# Mutating a nanobody against a DNA ligase BRCT domain

Our target was the BRCT domain of DNA ligase from *Hamiltonella defensa* subsp. *Acyrthosiphon pisum*.

Target sequence: KPNHPFRDKTVVLTGSLNAFTRDDLKAHLISLGAKVSGSVSKKTDFLIAGENPGSKAQKAEKSGIKIMNEPELIEFLKALKPEGTKV

Starting nanobody, numbered sequentially along the chain: EVQLVESGGGVVQPGGSLRLSCAASGFALRYFNSYWYRQAAGIERELIASIHIYGGIYYVDSVKGRFTISRDNSENTMYLQMNSLRAEDTGLYYCTAFDILGILYGGGPGHRYWGQGTLVTVSS

The predicted pose of the binder on its target:
Amino acid sequence: KPNHPFRDKTVVLTGSLNAFTRDDLKAHLISLGAKVSGSVSKKTDFLIAGENPGSKAQKAEKSGIKIMNEPELIEFLKALKPEGTKV
Amino acid sequence: EVQLVESGGGVVQPGGSLRLSCAASGFALRYFNSYWYRQAAGIERELIASIHIYGGIYYVDSVKGRFTISRDNSENTMYLQMNSLRAEDTGLYYCTAFDILGILYGGGPGHRYWGQGTLVTVSS
């Protein structure tokens, strides 16, 4: 059974994204099996930083949490193709 | 022509049920992330449920256990079964479809299509 790398991961969103609204991205990540949290903690696996990410990005940096920008996020979302999808 | 058409709204007493439909034409819903939003008067639209190209489903906490989203790909229609309705559920319900594959593989912003909305009123 294919797994997406976001499955069972805790993700924090911050800043503004061009391709996604925050709500659309949150729902999509949850559909892949991720948890989406409002705050950075020791359990945070990834922070997705859009533009002007503020203090959450600073906290993630200090905590050694993996930070992705929007282009990196898009490439990471392609890690597995959905079954039956033609591209 | 691309179109999303909602139906099934109406007036219902608290505790009642309604089933909303969102019929798509001009594109296949199976390739789009599909969502229900609602908007109460004077409030920003809120995402309440979605069904995704991978089959995953999301609900906002306030509707979990009461609402069920589903999709029938042969009818190209998405549904929202709403049970145990409350006054707070009153609002205009919109379906929307988002071309997530256009973002992931098409190299640019994905297209989003919106319906016109169907009104749900929960009143005593």

All the structures and binding effects described here were computed, and none was measured at the bench.

## 1. Gly102→Arg

We began in the nanobody's CDR3, where Gly102→Arg improved predicted binding. The starting design could not be placed reliably on the target, whereas this one could. Yet the arginine made no lasting contact, so the contacts did not explain the gain. This variant became the reference, our best design so far and the basis for the next step.

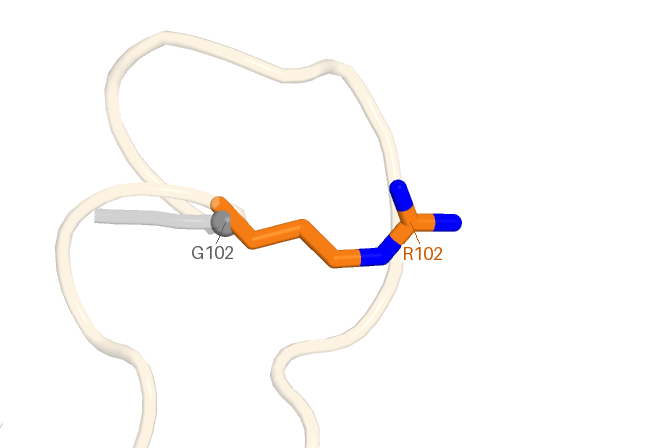
Gly102→Arg, with the old residue in gray and the new in orange; target residues, blue in other close-ups, are too distant to appear. Only one of the repeated predictions is pictured each time, with dashes for its possible hydrogen bonds; the discussion ignores those that don't recur across predictions.

## 2. Tyr58→Trp

In CDR2, Tyr58→Trp made predicted binding much weaker. The tyrosine had rested against Ala27 and Ile30 on a target helix, and with tryptophan no dependable binding mode emerged. Perhaps the larger ring did not fit there.

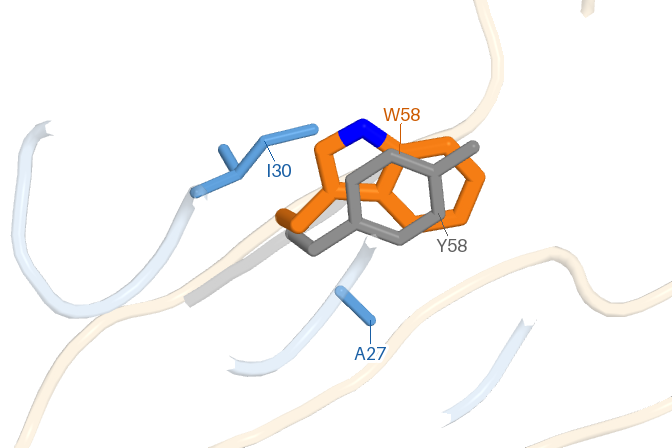
Tyr58→Trp laid onto the reference pose, beside target Ala27 and Ile30.

## 3. Asn33→Asp/Tyr105→Arg

Asn33→Asp/Tyr105→Arg, spanning CDR1 and CDR3, reduced predicted binding. Aspartate preserved the asparagine's hydrogen bond to target His28, but arginine traded the tyrosine's contacts with target Lys78 and Lys81 for Val87. The nanobody's Ile53 and Tyr54 also let go of target Pro82 and Leu80, respectively. This step alone could not apportion the blame.

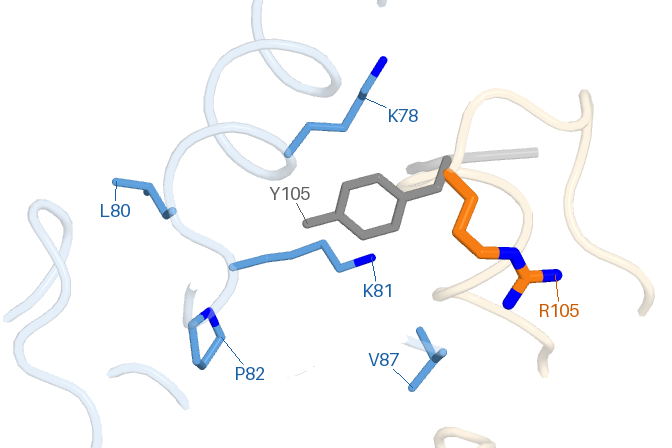
Tyr105→Arg with target Lys78, Lys81 and Val87.

## 4. Arg112→Lys

Arg112→Lys, in CDR3, was predicted to be damaging. Arginine had formed a salt bridge with target Asp24, and although lysine kept the charge, the nanobody's placement became uncertain. Arginine's longer reach and forked tip may suit that carboxylate better.

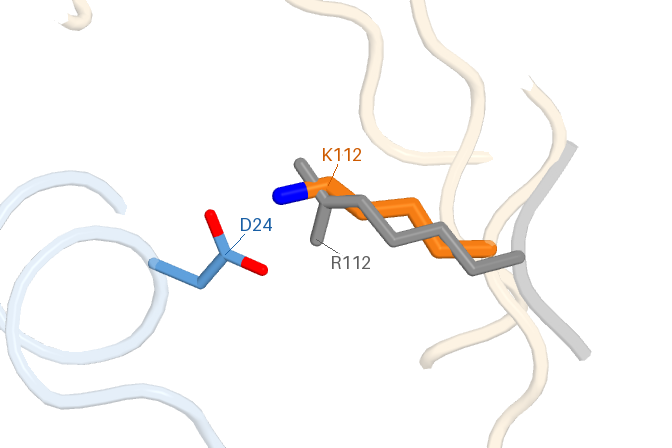
Arg112→Lys overlaid on the reference pose, with target Asp24.

## 5. His52→Glu/Phe98→Arg

With His52→Glu/Phe98→Arg, in CDR2 and CDR3, predicted binding was greatly reduced. The histidine had lain against target Ala27, His28 and Ser31, and the phenylalanine against target Phe20. Afterward, no convincing complex formed. Burying new charges against these largely uncharged surfaces was probably costly, though either mutation could have been responsible.

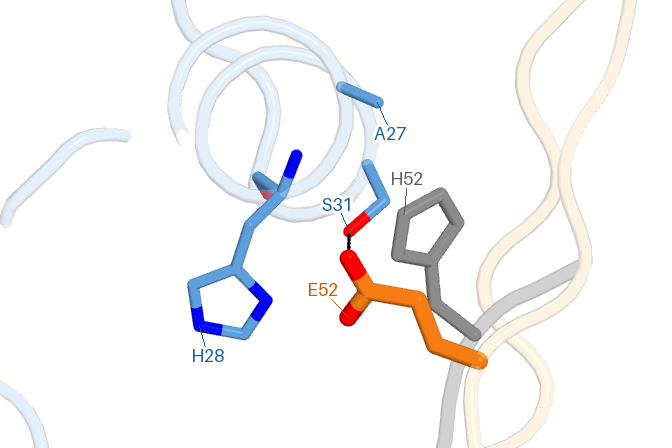
His52→Glu with target Ala27, His28 and Ser31.

## 6. Tyr105→Arg

On its own, Tyr105→Arg was expected to reduce affinity sharply. The tyrosine had leaned on target Lys78 and Lys81, so a positive charge here plausibly met repulsion, and the nanobody found no clear position. The milder loss in step 3 suggested that its Asp33 had softened the damage.

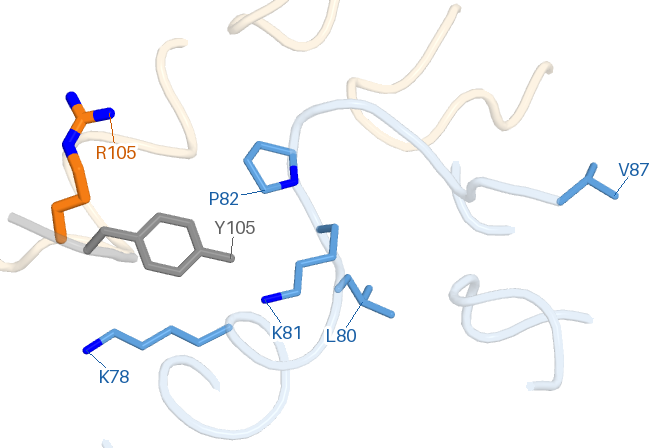
Tyr105→Arg near target Lys78, Leu80, Lys81 and Pro82.

## 7. Asn33→Asp/Tyr35→Asn

The CDR1 pair Asn33→Asp/Tyr35→Asn was predicted to be advantageous. Position 33 still hydrogen-bonded to target His28, while position 35 gave up its contact with target Asp24 and found no regular partner.

The nanobody also shifted. Its Leu47 reached target Ala27, its Phe98 reached Asp24, and its His52 exchanged Ala27 for Leu32. Meanwhile, its Tyr37 lost a hydrogen bond to target Asp24, and its Ile53 left Pro82. Removing a bulky ring may have allowed better seating, although the two effects were not separated here. Both mutations joined Arg102 in the reference.

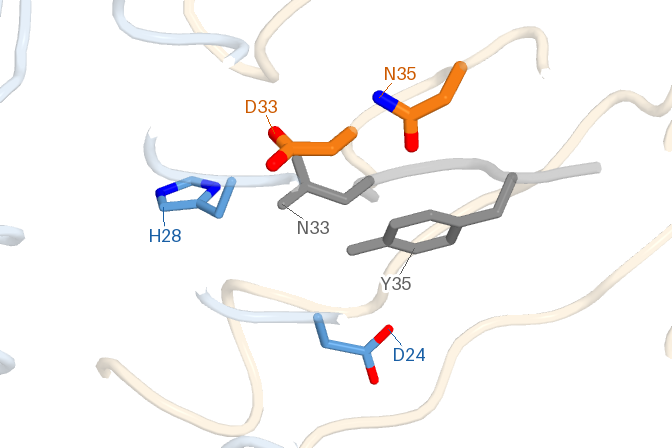
Asn33→Asp/Tyr35→Asn with target Asp24 and His28.

## 8. Arg112→His

Back in CDR3, Arg112→His gave weaker predicted binding. Histidine touched target Asp24 and hydrogen-bonded to it, but the salt bridge was gone. A mostly neutral ring was presumably a poorer partner for the acid.

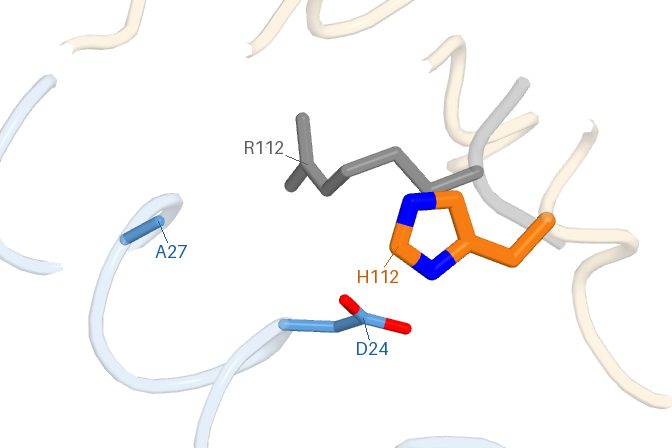
Arg112→His beside target Asp24 and Ala27.

## 9. Arg112→Thr

Arg112→Thr reduced predicted binding as well. Threonine likewise replaced the salt bridge to target Asp24 with close contact and a hydrogen bond. Taken with lysine and histidine, this suggested that both the charge and the shape of arginine mattered.

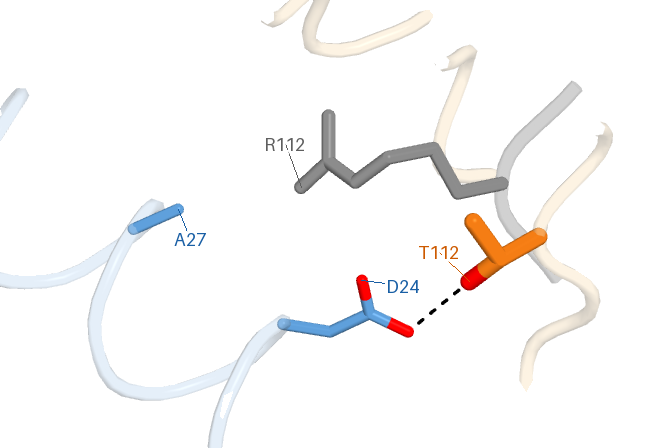
Arg112→Thr beside target Asp24 and Ala27.

## 10. Gly108→Trp/Arg112→Tyr

Gly108→Trp/Arg112→Tyr, both in CDR3, was predicted to be severely damaging. The glycine had only grazed target Ala19, while the arginine had paired with target Asp24, and the variant had no well-defined placement. Losing the salt bridge probably hurt, and tryptophan may also have crowded the loop.

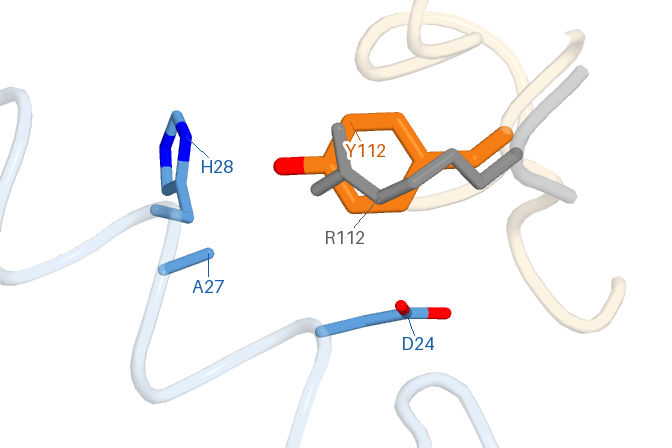
Arg112→Tyr with target Asp24, Ala27 and His28.

## 11. Ile103→Gln/Arg112→Tyr

After Ile103→Gln/Arg112→Tyr, in the same loop, predicted binding was far weaker. The isoleucine had nestled among target Ala19, Phe20 and Ile74, a hydrophobic patch unlikely to welcome a polar amide. The complex could no longer be modelled with confidence, but with the arginine also removed, glutamine's share remained unknown.

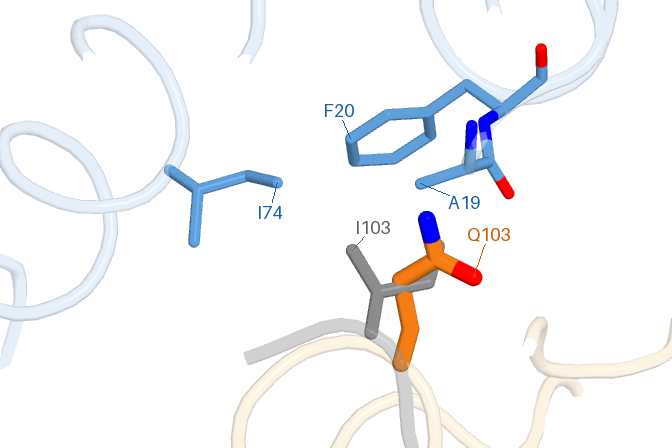
Ile103→Gln laid onto the reference pose, with target Ala19, Phe20 and Ile74.

## 12. Ile100→Ser

Ile100→Ser, also in CDR3, was expected to reduce affinity. Isoleucine had pressed against target Phe20 and His28, whereas serine merely brushed His28. Elsewhere, the nanobody's His52 gained a hydrogen bond to target His28, and its Tyr54 and Tyr105 met Leu80 and Val87. Apparently these did not make up for the lost hydrophobic bulk.

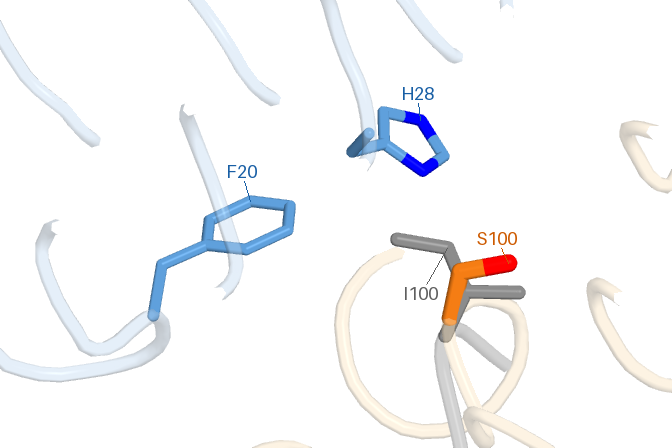
Ile100→Ser with target Phe20 and His28.

## 13. Tyr58→Asp/Phe98→Asn

Tyr58→Asp/Phe98→Asn, in CDR2 and CDR3, greatly reduced predicted binding. In the reference, the tyrosine touched target Ser31, and the phenylalanine covered target Phe20 and Asp24. With small polar residues in their place, the binding mode was unresolved. Lost aromatic surface, at either position or both, was a likely cause.

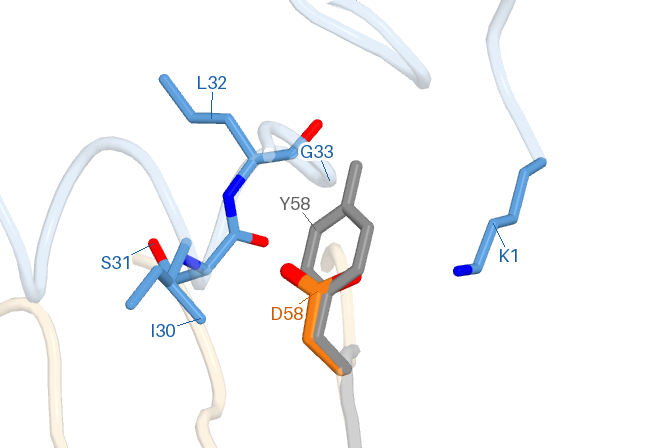
Tyr58→Asp overlaid on the reference pose, near target Ile30, Ser31 and Leu32.

## 14. Gly110→Ile

In CDR3, Gly110→Ile was predicted to be highly damaging. The glycine's backbone had hydrogen-bonded to the backbone of target Ala19, and with isoleucine no reliable arrangement remained. A branched side chain may have blocked that close approach or restricted the loop's shape.

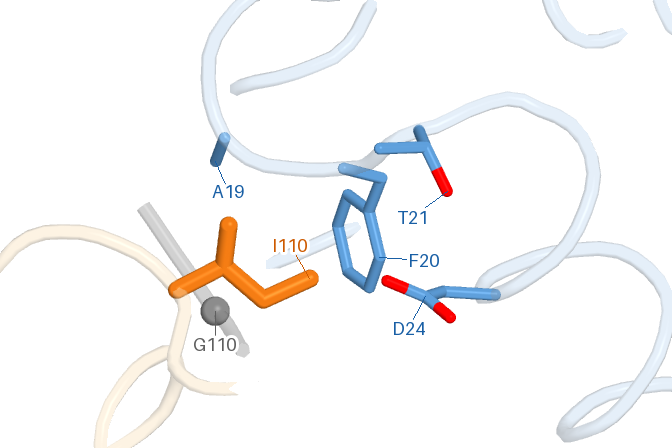
Gly110→Ile with target Ala19, Phe20, Thr21 and Asp24.

## 15. Asp33→Tyr/Tyr105→Gly

Asp33→Tyr/Tyr105→Gly, in CDR1 and CDR3, made predicted binding much weaker. The aspartate had hydrogen-bonded to target His28, and the original tyrosine had lain along target Lys78. Without them, the nanobody's position was in doubt. Crowding at the first site or lost support at the second could have explained it.

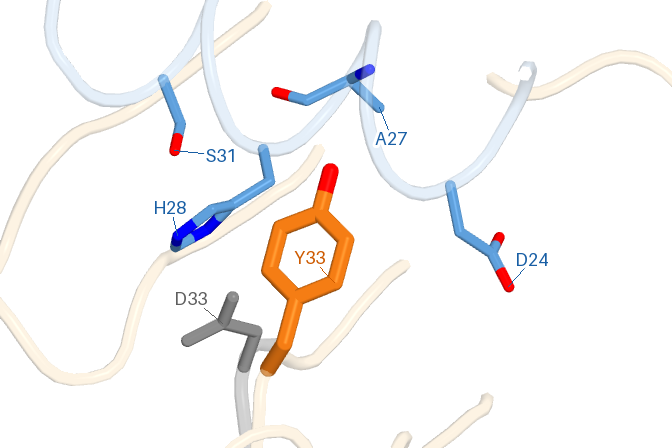
Asp33→Tyr with target Asp24, Ala27, His28 and Ser31.

## 16. His52→Asn

In CDR2, His52→Asn was expected to enhance affinity. Histidine had rested on target His28 and Leu32. Asparagine instead settled against target Ser31, hydrogen-bonding to both its side chain and its backbone. Next door, the nanobody's Ile53 regained target Pro82, and its Tyr54 met Leu32 and Leu80. The compact amide seemed to anchor the loop while letting its neighbors close in, and it entered the reference.

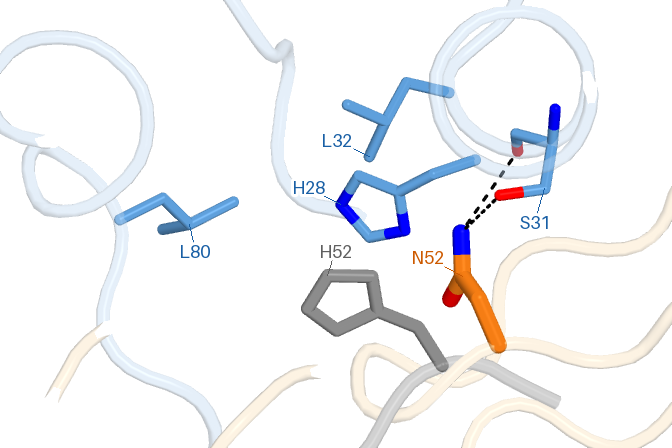
His52→Asn with target His28, Ser31, Leu32 and Leu80.

## 17. Asn35→Tyr

Asn35→Tyr restored the original CDR1 residue, and predicted binding was greatly reduced. Unlike asparagine, tyrosine held a contact with the target, at Ala27, and the nanobody's Leu47 gained target Ile30. However, its Tyr54 lost target Leu80 and Lys81. The ring may have propped the nanobody away from that loop, which supported our reading of step 7. Asn35 stayed.

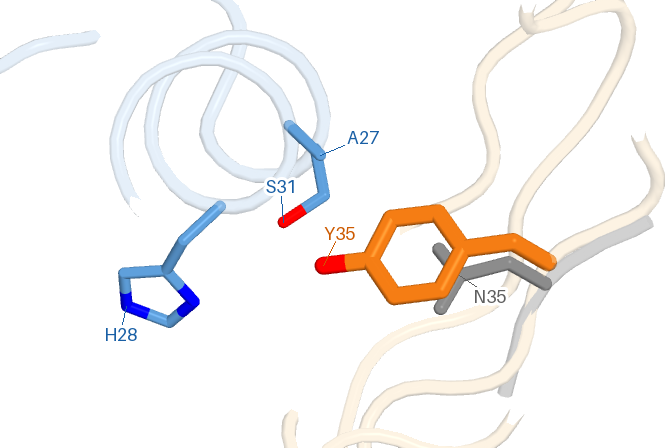
Asn35→Tyr with target Ala27, His28 and Ser31.

## What this target wants from a binder

The best design came from step 16 and carried Asn33→Asp/Tyr35→Asn/His52→Asn/Gly102→Arg. Its predicted binding was far stronger than at the start, although the interface was modelled with only moderate confidence.

Final sequence: EVQLVESGGGVVQPGGSLRLSCAASGFALRYFDSNWYRQAAGIERELIASINIYGGIYYVDSVKGRFTISRDNSENTMYLQMNSLRAEDTGLYYCTAFDILRILYGGGPGHRYWGQGTLVTVSS

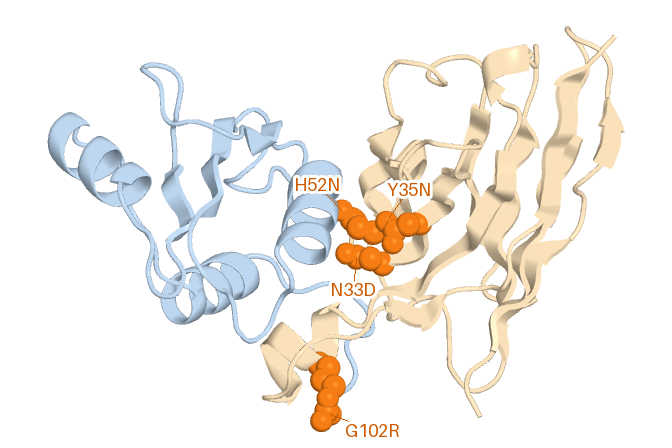
The final complex, with the target pale blue, the nanobody pale orange and the mutated side chains as orange spheres.

So what did the predictions favor? In CDR3, they favored large hydrophobic residues, Phe98, Ile100 and Ile103, around target Phe20, though only Ile100 was tested alone. The nanobody's Leu104 lay against target Leu77 and Lys78, and its Tyr105 was preferred to arginine beside that lysine. Its Gly110 met the backbone of target Ala19, and its Arg112 outdid every replacement tried opposite Asp24.

In CDR1 and CDR2, they favored compact polar side chains: Asp33 facing target His28, Asn52 facing target Ser31, and Asn35 apparently leaving room. Larger residues flanked these, with Ile53 and Tyr54 on the target's Leu80–Pro82 loop and Tyr58 on target Ile30. The nanobody's Arg102 was favored too, for reasons the contacts did not reveal.

They argued against extra bulk at nanobody positions 35, 58 and 110, positive charge beside the target's lysines, and polar replacements around its Phe20. They also cautioned against judging a residue by its own contacts, since at position 35 the side chain with no steady partner was the preferred one.